Researcher: The target is a MORN repeat protein from Gelidibacter, possibly one domain of it: MKTSILFIAAILCSATTISQEKRDLKLNDKEKTIEVIYYHDNGAVNQKGTYTLDGKLQGEWSEYDRAGNKTVAATFDNGKKVGKWLYFNAETVKEVHYNQNAIVSVSAPKKAQSLIKQ

Researcher: The binder is a 92-residue minibinder, and this is its starting sequence: EKKIIVSKVDGKEVKLSEEEAKRIPELLKKYGAGEVIGIRPIPRMEEKRKPEILIVLQTPNGKLVAFLFPADSNFSVEEIVKEIVEEVKEEQ

Predicted complex (target, then binder):
């Protein structure tokens, strides 16, 4: 067993990290995807999401500040921005809707509490 | 080489030298860690962040494993290969 927590997580899925900036990887062999967590230098989650095996951004992605607050909720399909994106800014949230990287609509900022409880 | 990718990510050029791209799979195969499926630069979610190098490997058991390295890191080929070999052999 490796001395790193990251190596313990990789035992069954055969994923590993080589860290300058800390990161955890888990390969999902059934879905043929790579799940990743990037960390801030204080150990809090920075970004998390999924890549395809050929390295394209895929599925749901999140970004967090150093205090653990979500700052971005995003969706990708095969490297392209799709769907509803949420940008959290202090106590407000902005929605941007994408179709294949193209902006379809942008909402006015709303109170974050009305969206966070979803 | 068909496994070698030179590309730009977020306006910044990211390269893996042709020699480095050839040495990593050769050494991993030589040391019994498996067959490299691909080596390529990939983006982070935010365009301002520096890209990563993704290595996807199929172990002798047929399992797929993935490794990420910062594209601008000072890691040598030998350091990359050592880390991957150690991880794969401990999980076999």
């Amino acid at each position: 067993m490796k001395t790193s927590i990251l190596f313990i997580a990789a035992i069954l899925c055969s994923a590993t990290t080589i860290s300058q900036e800390k990161r955890d990887l888990k390969l999902n062999d059934k879905e043929k995807t790579i799940e990743v967590i990037y960390y801030h230098d204080n150990g809090a989650v920075n970004q998390k999401g999924t890549y395809t095996l050929d390295g394209k951004l895929q599925g749901e992605w999140s970004e967090y500040d150093r205090a653990g607050n979500k700052t971005v909720a995003a969706t990708f399909d095969n490297g392209k921005k799709v769907g509803k994106w949420l940008y959290f800014n202090a106590e407000t949230v902005k929605e941007v809707h994408y179709n294949q990287n193209a902006i379809v609509s942008v909402s006015a900022p709303k109170k974050a509490q009305s969206l966070i409880k979803q | 080489e068909k496994k070698i990718i030179v590309s730009k990510v977020d306006g910044k050029e990211v390269k893996l030298s042709e020699e480095e791209a050839k040495r990593i799979p050769e050494l991993l195969k030589k040391y019994g860690a498996g067959e490299v499926i691909g080596i390529r630069p990939i983006p982070r979610m935010e365009e301002k962040r520096k890209p990563e190098i993704l290595i996807v490997l199929q172990t002798p058991n047929g399992k797929l494993v993935a490794f990420l390295f910062p594209a601008d890191s000072n890691f040598s080929v030998e350091e990359i290969v050592k880390e991957i070999v150690e991880e794969v052999k401990e999980e076999q």

Researcher: Where do the two meet?

Modeller: On the target, the site is a run of strands and loops. Leu25, Leu27, Ile34, Val36 and Tyr38 give it a greasy, partly aromatic face; Glu21, Arg23 and Glu63 add charge; Trp61, Val72 and Phe76 form another nonpolar patch. The binder brings three strands and the loop joining the first two. Its Arg44 and Glu52 pair with the target's Glu21 and Arg23, its Met45 sits on the Trp61 patch, and its Leu54, Leu64, Ala66 and Leu68 cover the leucines and Ile34. All of this, structures and outcomes alike, is computed at the interface from predicted models; none of it is measured.

Researcher: Start on the binder's second helix, with lysine 89 to arginine. Which way does predicted binding move?

Modeller: Lys89 has no steady contact with the target. No directional change is predicted, so the parent stays. Arg89 finds no steady contact either, although the pose shifts. The swap keeps the positive charge, and there is probably nothing nearby for it to act on.

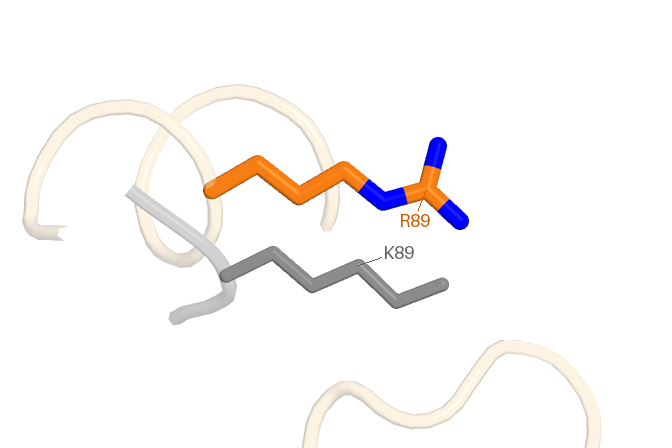
Lysine 89 to arginine, with the old side chain in gray and the new one in orange; no target residue, which would be blue, is close enough to be drawn. The close-ups each come from a single predicted structure, whose polar contacts are dashed; only those that persist from model to model count as bonds in the text.

Researcher: Next, leucine 68 to threonine, on the third strand. How does that change predicted binding?

Modeller: Leu68 rests on the target's Leu25 and Tyr38. The swap is predicted to leave binding about as it is, and the parent stays. Thr68 keeps Leu25, loses Tyr38 and gains a hydrogen bond to the target's Arg23, while the binder's Pro70 lets go of Arg23. Threonine is smaller and more polar, so a polar gain may be offsetting lost nonpolar contact.

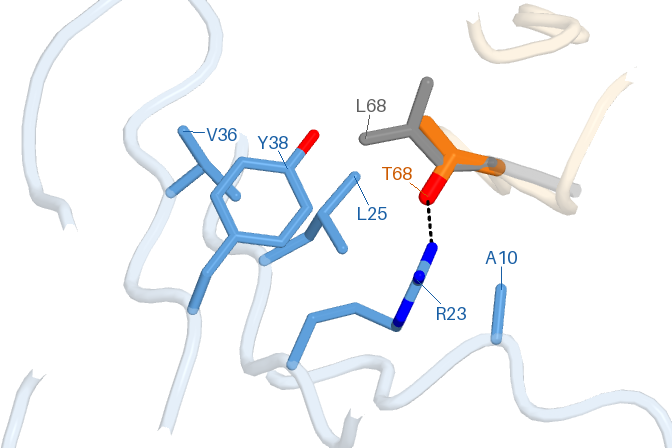
Leucine 68 to threonine, near the target's Arg23, Leu25 and Tyr38.

Researcher: Now a double mutant: arginine 44 to leucine in the loop, with leucine 54 to isoleucine on the second strand. Is it predicted to improve on the parent?

Modeller: Arg44 forms a salt bridge with the target's Glu21, lies against Tyr38 and hydrogen-bonds to Gln47. Leu54 covers the target's Ile34. The prediction is no, a large step backward, and the parent stays. The model can't settle on a docked arrangement, so there are no new contacts to read. Leucine can't replace arginine's charge, which may matter, but the two swaps can't be separated.

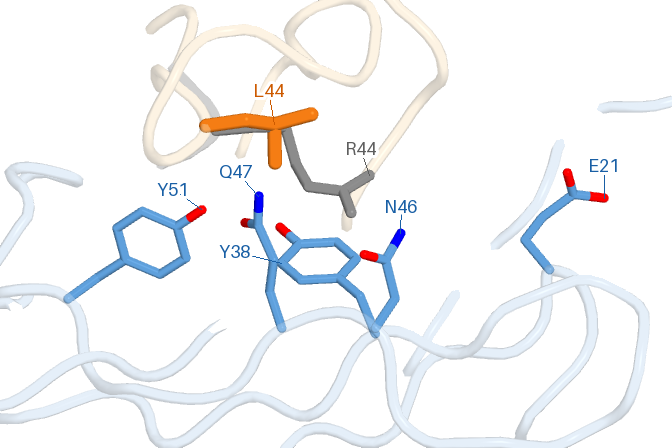
Arginine 44 to leucine, near the target's Glu21, Tyr38 and Gln47.

Researcher: And arginine 44 to phenylalanine together with glutamate 52 to phenylalanine? Is predicted binding better or not?

Modeller: Arg44 has the contacts just described. Glu52, on the second strand, forms a salt bridge with the target's Arg23 and lies against Tyr38. Binding is not better; it is predicted to be far worse, and the parent stays. Again no docked arrangement can be trusted. Two charged partners for Glu21 and Arg23 disappear at once, a likely cause, though the mutant can't say which loss counts for more.

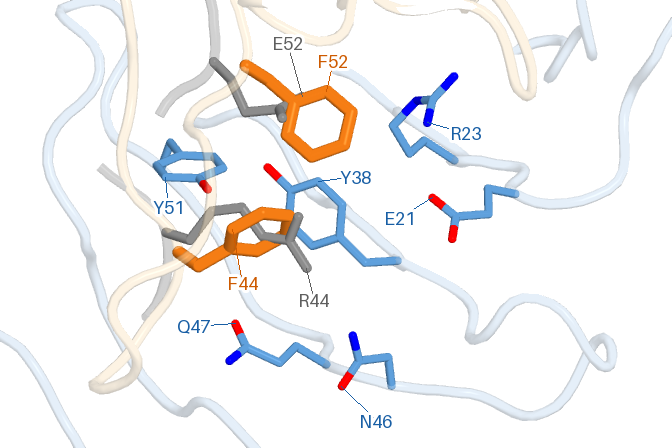
Arginine 44 and glutamate 52, both to phenylalanine, near the target's Glu21, Arg23, Tyr38 and Gln47.

Researcher: Serine 73 to asparagine with isoleucine 80 to tryptophan. Would you expect that to destabilise the complex?

Modeller: Ser73, in a loop, only grazes the target's Gln20, and Ile80, on the second helix, has no steady contact. Yes, the complex is predicted to be less stable, and the parent stays. Neither new residue holds the target steadily. Elsewhere, the binder's Met45 gains contacts with Gln47 and its Glu46 pairs with the target's Lys81, but its Arg49 loses both Asn46 and Glu63. The contacts don't clearly explain the result.

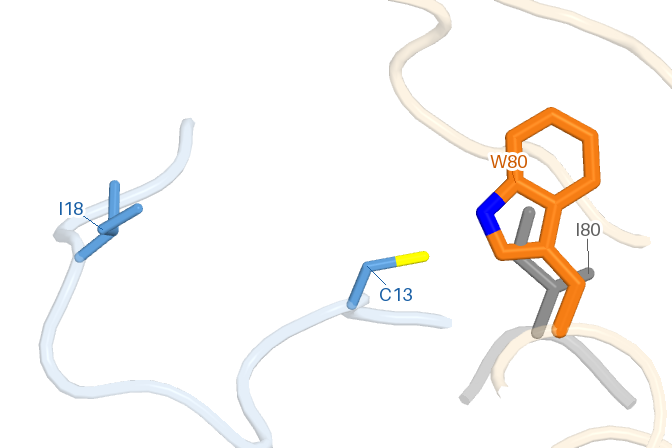
Isoleucine 80 to tryptophan, with the target's Cys13 and Ile18.

Researcher: Glutamate 46 to serine, in the loop. Which direction does predicted binding take?

Modeller: Glu46 sits close to the target's Glu63, negative beside negative. Upward: binding is predicted to improve, so this mutant becomes the parent. Ser46 makes only slight contact with Gln47 and Glu63. The binder's Met45 now also lies against Gln47, while its Arg49 gives up its salt bridge with Glu63. Relief from the repulsion is the likely reason, as serine carries no charge.

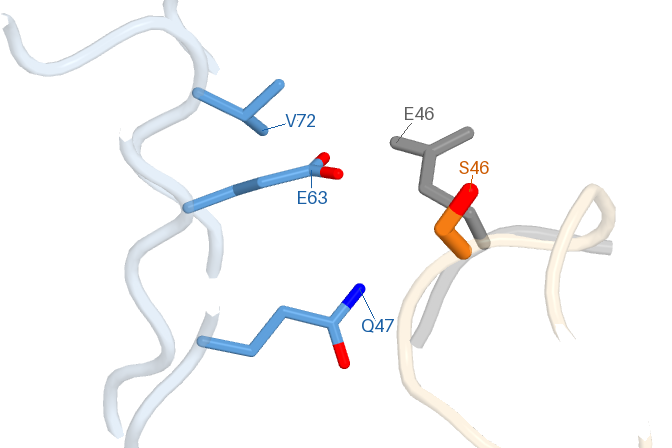
Glutamate 46 to serine, near the target's Gln47, Glu63 and Val72.

Researcher: On that new parent, glutamate 52 to arginine, alone. What does it do to predicted binding?

Modeller: Glu52 still pairs with the target's Arg23 and rests on Tyr38. The swap is predicted to erode binding badly, and the parent stays. Arg52 turns to the target's Glu21, where the binder's Arg44 already pairs, and Arg44 loses its hydrogen bond to Gln47. Reversing the charge probably leaves Arg23 without its acidic partner.

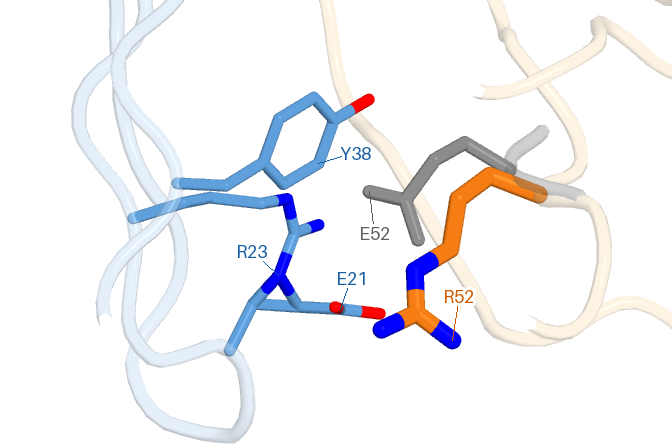
Glutamate 52 to arginine, near the target's Glu21, Arg23 and Tyr38.

Researcher: Then glutamate 52 to alanine with leucine 68 to phenylalanine. An improvement on the parent, by prediction?

Modeller: Glu52 has the same two partners, and Leu68 now covers only the target's Leu25. No, it is predicted to be a long step backward, and the parent stays. No reliable docked arrangement emerges. Alanine has neither charge nor reach, which fits the loss, but the bulkier phenylalanine may share the blame.

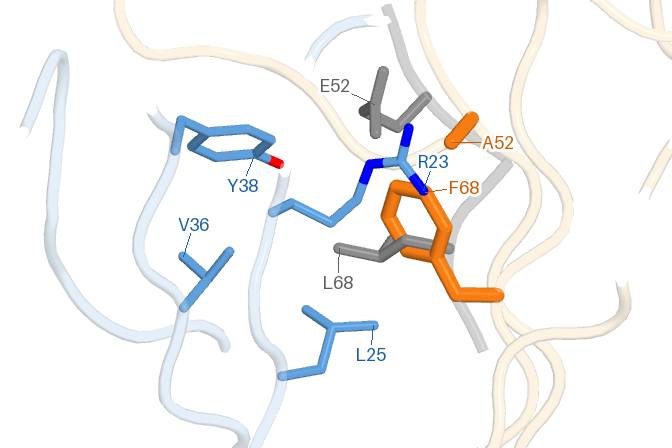
Glutamate 52 to alanine and leucine 68 to phenylalanine, near the target's Arg23, Leu25, Val36 and Tyr38.

Researcher: Arginine 44 to isoleucine with glutamate 91 to valine. Is predicted binding better after these?

Modeller: In this parent, Arg44 pairs with Glu21, lies against Tyr38 and hydrogen-bonds to Gln47, though it also sits near the target's Arg23, a like charge. Glu91, on the second helix, has no steady contact. Binding isn't better; the prediction is much worse, and the parent stays. Ile44 keeps only Tyr38, and Val91 touches nothing steadily. The binder's Leu68 regains Tyr38, which evidently doesn't compensate. Losing the charge opposite Glu21 is the likelier cause, but the pair leaves some doubt.

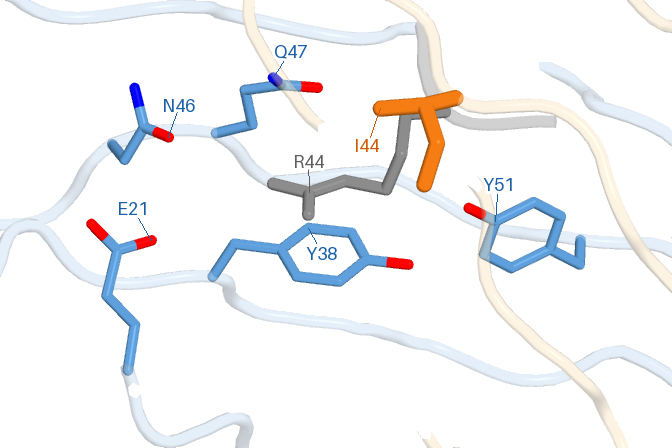
Arginine 44 to isoleucine, near the target's Glu21, Tyr38 and Gln47.

Researcher: Arginine 44 to methionine, with phenylalanine 69 to tryptophan on the third strand. Does that look likely to destabilise the complex?

Modeller: Arg44 has the contacts just listed, and Phe69 has no steady one. Yes, the complex is predicted to be less stable, and the parent stays. Met44 keeps Tyr38 but not Glu21 or Gln47, and Trp69 stays out of contact. Ser46 gains hydrogen bonds to Gln47 and Glu63, while Ala66 loses Ile34. Methionine is long but uncharged, so it probably can't stand in for arginine at Glu21.

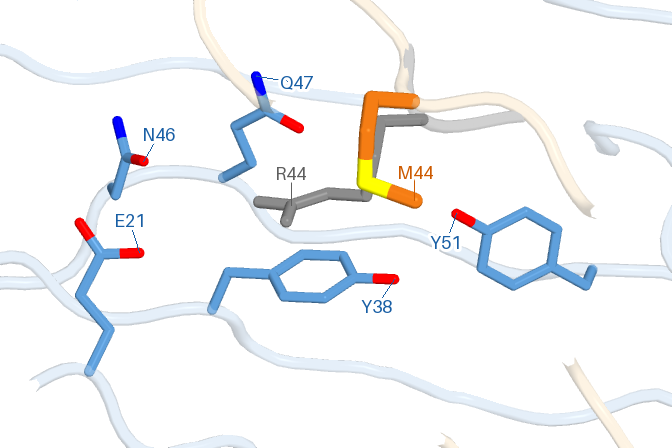
Arginine 44 to methionine, near the target's Glu21, Tyr38 and Gln47.

Researcher: Arginine 44 to histidine with leucine 54 to alanine. Which way does predicted binding go?

Modeller: Arg44 is as before, and Leu54 covers the target's Ile34. Downward, and by a large margin in the prediction; the parent stays. The docked arrangement can't be trusted, so the contacts give no account. Histidine is shorter and usually mostly neutral, and alanine offers less nonpolar surface; either could contribute.

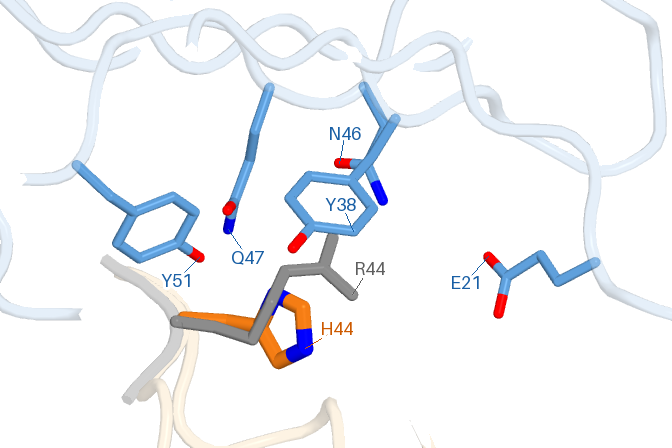
Arginine 44 to histidine, near the target's Glu21, Tyr38 and Gln47.

Researcher: Methionine 45 to isoleucine, by itself. How does it change predicted binding?

Modeller: Met45 reaches the target's Gln47, Trp61, Ser62, Glu63, Val72 and Phe76. The swap is predicted to weaken binding, and the parent stays. Ile45 keeps only Gln47 and Trp61. Next door, Arg44 loses Glu21 and Tyr38, though Ser46 and Arg49 gain hydrogen bonds. Isoleucine is nonpolar too, but shorter, so it probably can't cover the whole patch.

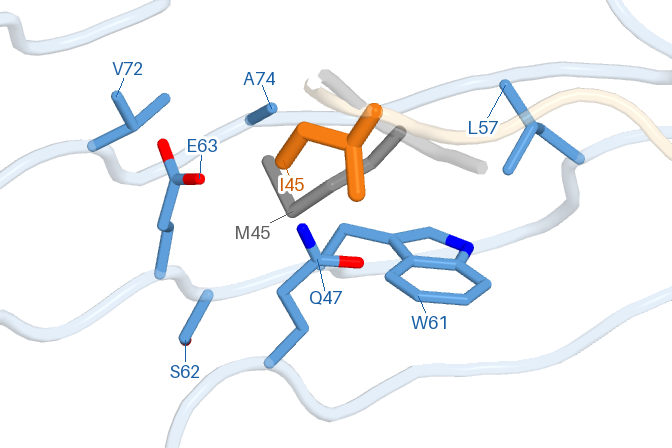
Methionine 45 to isoleucine, near the target's Gln47, Trp61, Glu63 and Val72.

Researcher: Phenylalanine 67 to tyrosine, on the third strand. Does the prediction favour it over the parent?

Modeller: Phe67 only brushes the target's Leu25. No, the two are predicted to be roughly equal, and the parent stays. Tyr67 brushes Leu25 in the same way. The ring is kept and a hydroxyl added, likely a small change at so slight a contact.

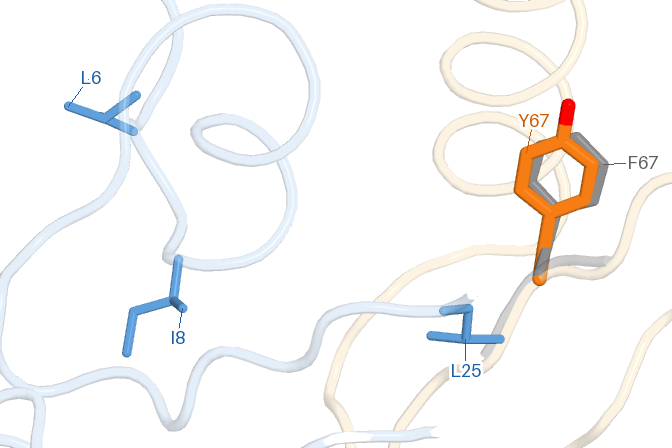
Phenylalanine 67 to tyrosine, with the target's Leu6, Ile8 and Leu25.

Researcher: Methionine 45 to serine with glutamate 47 to methionine, both in the loop. Better predicted binding, or not?

Modeller: Met45 has its broad set of contacts, and Glu47 merely grazes the target's Lys81. Not better: far worse by prediction, and the parent stays. Ser45 has no steady contact. Met47 lies against Val72, and its backbone hydrogen-bonds to Gln47, yet Pro43 loses Tyr51 and Leu57, and Arg44 loses Glu21. Small, polar serine probably can't fill methionine's nonpolar role, though the second swap clouds the reading.

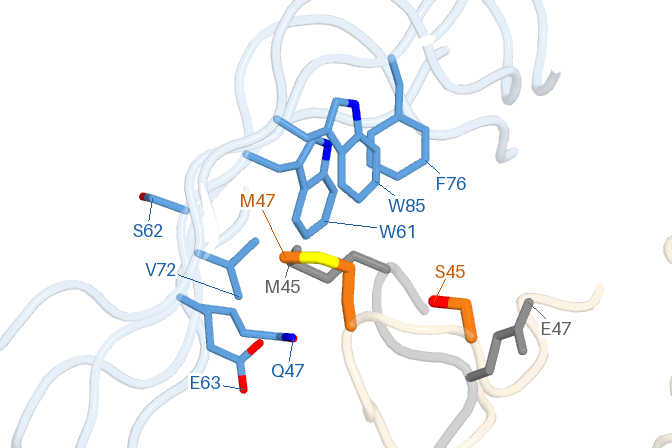
Methionine 45 to serine and glutamate 47 to methionine, the old binder laid onto the new pose, near the target's Gln47, Trp61, Val72 and Phe76.

Researcher: Leucine 54 to lysine with valine 56 to glutamate, on the second strand. Would this destabilise the complex?

Modeller: Leu54 covers Ile34, and Val56 lightly touches the target's Ile34 and Leu53. Yes, strongly so in the prediction, and the parent stays. No docked arrangement holds up. Placing two charges against a nonpolar patch is a likely cause, but the swaps come together.

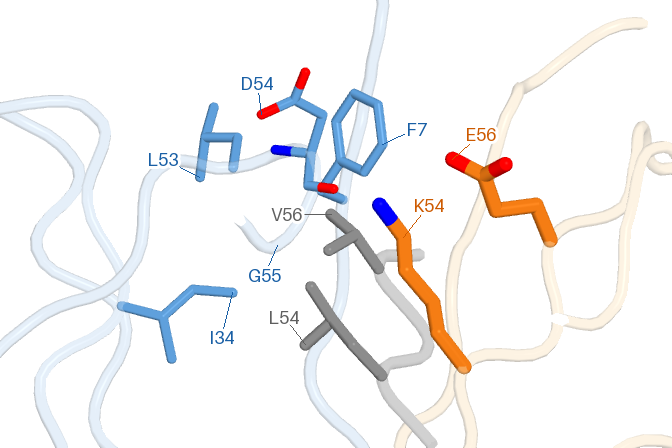
Leucine 54 to lysine and valine 56 to glutamate, near the target's Ile34 and Leu53.

Researcher: Glutamate 52 to lysine with valine 65 to isoleucine. What direction for predicted binding?

Modeller: Glu52 pairs with Arg23 and rests on Tyr38; Val65, on the third strand, barely meets the target's Leu27. Downward again, far below the parent, which stays. The arrangement is too uncertain to read. Lysine would set positive against positive at Arg23, the likelier problem, though valine 65 changes too.

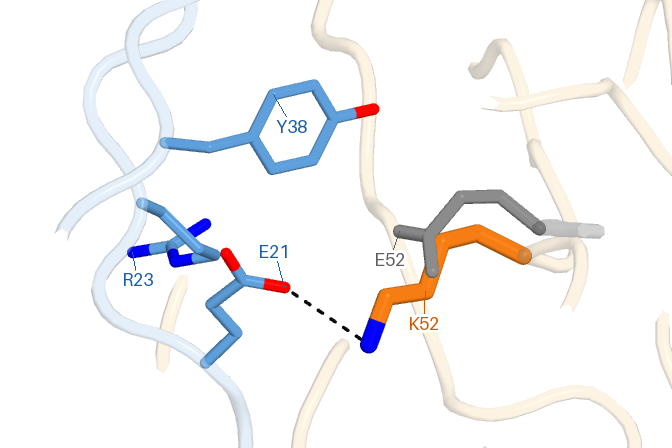
Glutamate 52 to lysine, near the target's Glu21, Arg23 and Tyr38.

Researcher: Glycine 38 to glutamine with arginine 40 to lysine, on the first strand. How do they change predicted binding?

Modeller: Gly38 has no steady contact. Arg40 lies against the target's Asp54 and hydrogen-bonds to its backbone. Together the swaps are predicted to strengthen binding, and this mutant becomes the parent. Lys40 keeps the hydrogen bond but not the wider contact, and Gln38 lightly touches Leu53 and Asp54. Elsewhere, Glu52 gains a hydrogen bond to Tyr38, and Pro70 reaches Gln20. The contacts don't show which swap helps, or quite why.

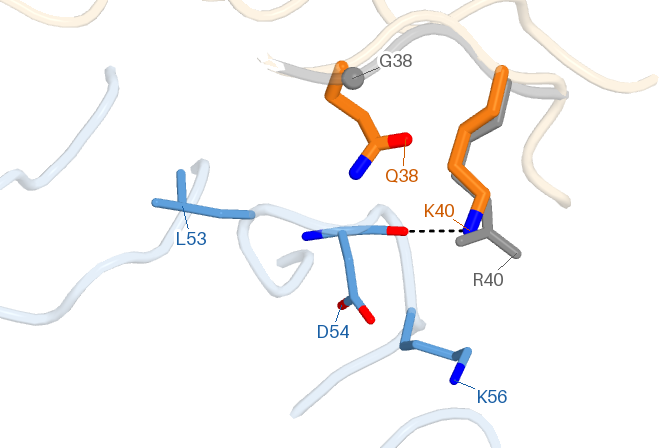
Arginine 40 to lysine and glycine 38 to glutamine, near the target's Leu53 and Asp54.

Researcher: So which design ends up best?

Modeller: This last parent, predicted to bind better than the start. It carries three swaps: glutamate 46 to serine, glycine 38 to glutamine and arginine 40 to lysine. Its sequence is: EKKIIVSKVDGKEVKLSEEEAKRIPELLKKYGAGEVIQIKPIPRMSEKRKPEILIVLQTPNGKLVAFLFPADSNFSVEEIVKEIVEEVKEEQ

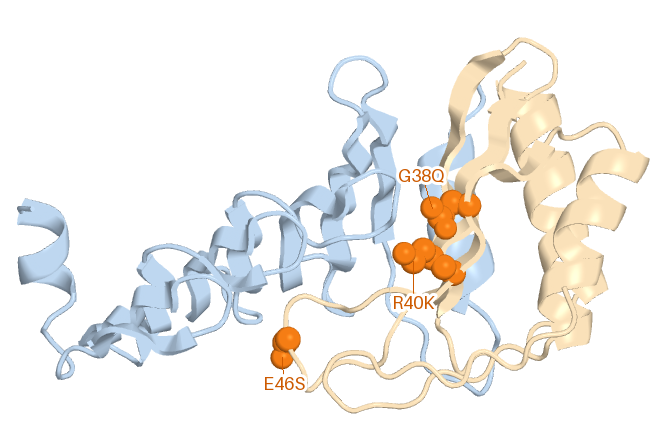
The whole final complex, target in pale blue and binder in pale orange, with the side chains that differ from the start as orange spheres.

Researcher: What does this target want from a binder?

Modeller: The predictions favor an acid at binder position 52, facing the target's Arg23 and Tyr38. Arginine alone there is far worse, and lysine, alanine and phenylalanine fare as badly in company with other swaps. Position 44 appears to want arginine, for Glu21, Tyr38 and Gln47: all five uncharged or mostly neutral replacements lose ground, though always alongside a second swap.

Position 45 favors a long, nonpolar side chain across the Trp61, Val72 and Phe76 patch; isoleucine falls short even alone. Position 54 probably wants to keep its leucine against Ile34, but every test there is a double mutant. Position 68 tolerates threonine, so it looks less strict.

At position 46, near Glu63, a small neutral residue is favored over an acid. On the first strand, glutamine 38 and lysine 40 are favored as a pair, with their separate shares unknown. What to avoid is a like charge facing Arg23 or Glu63, and probably charge against Ile34. Swaps that barely meet the target, as at 67 and 89, change little.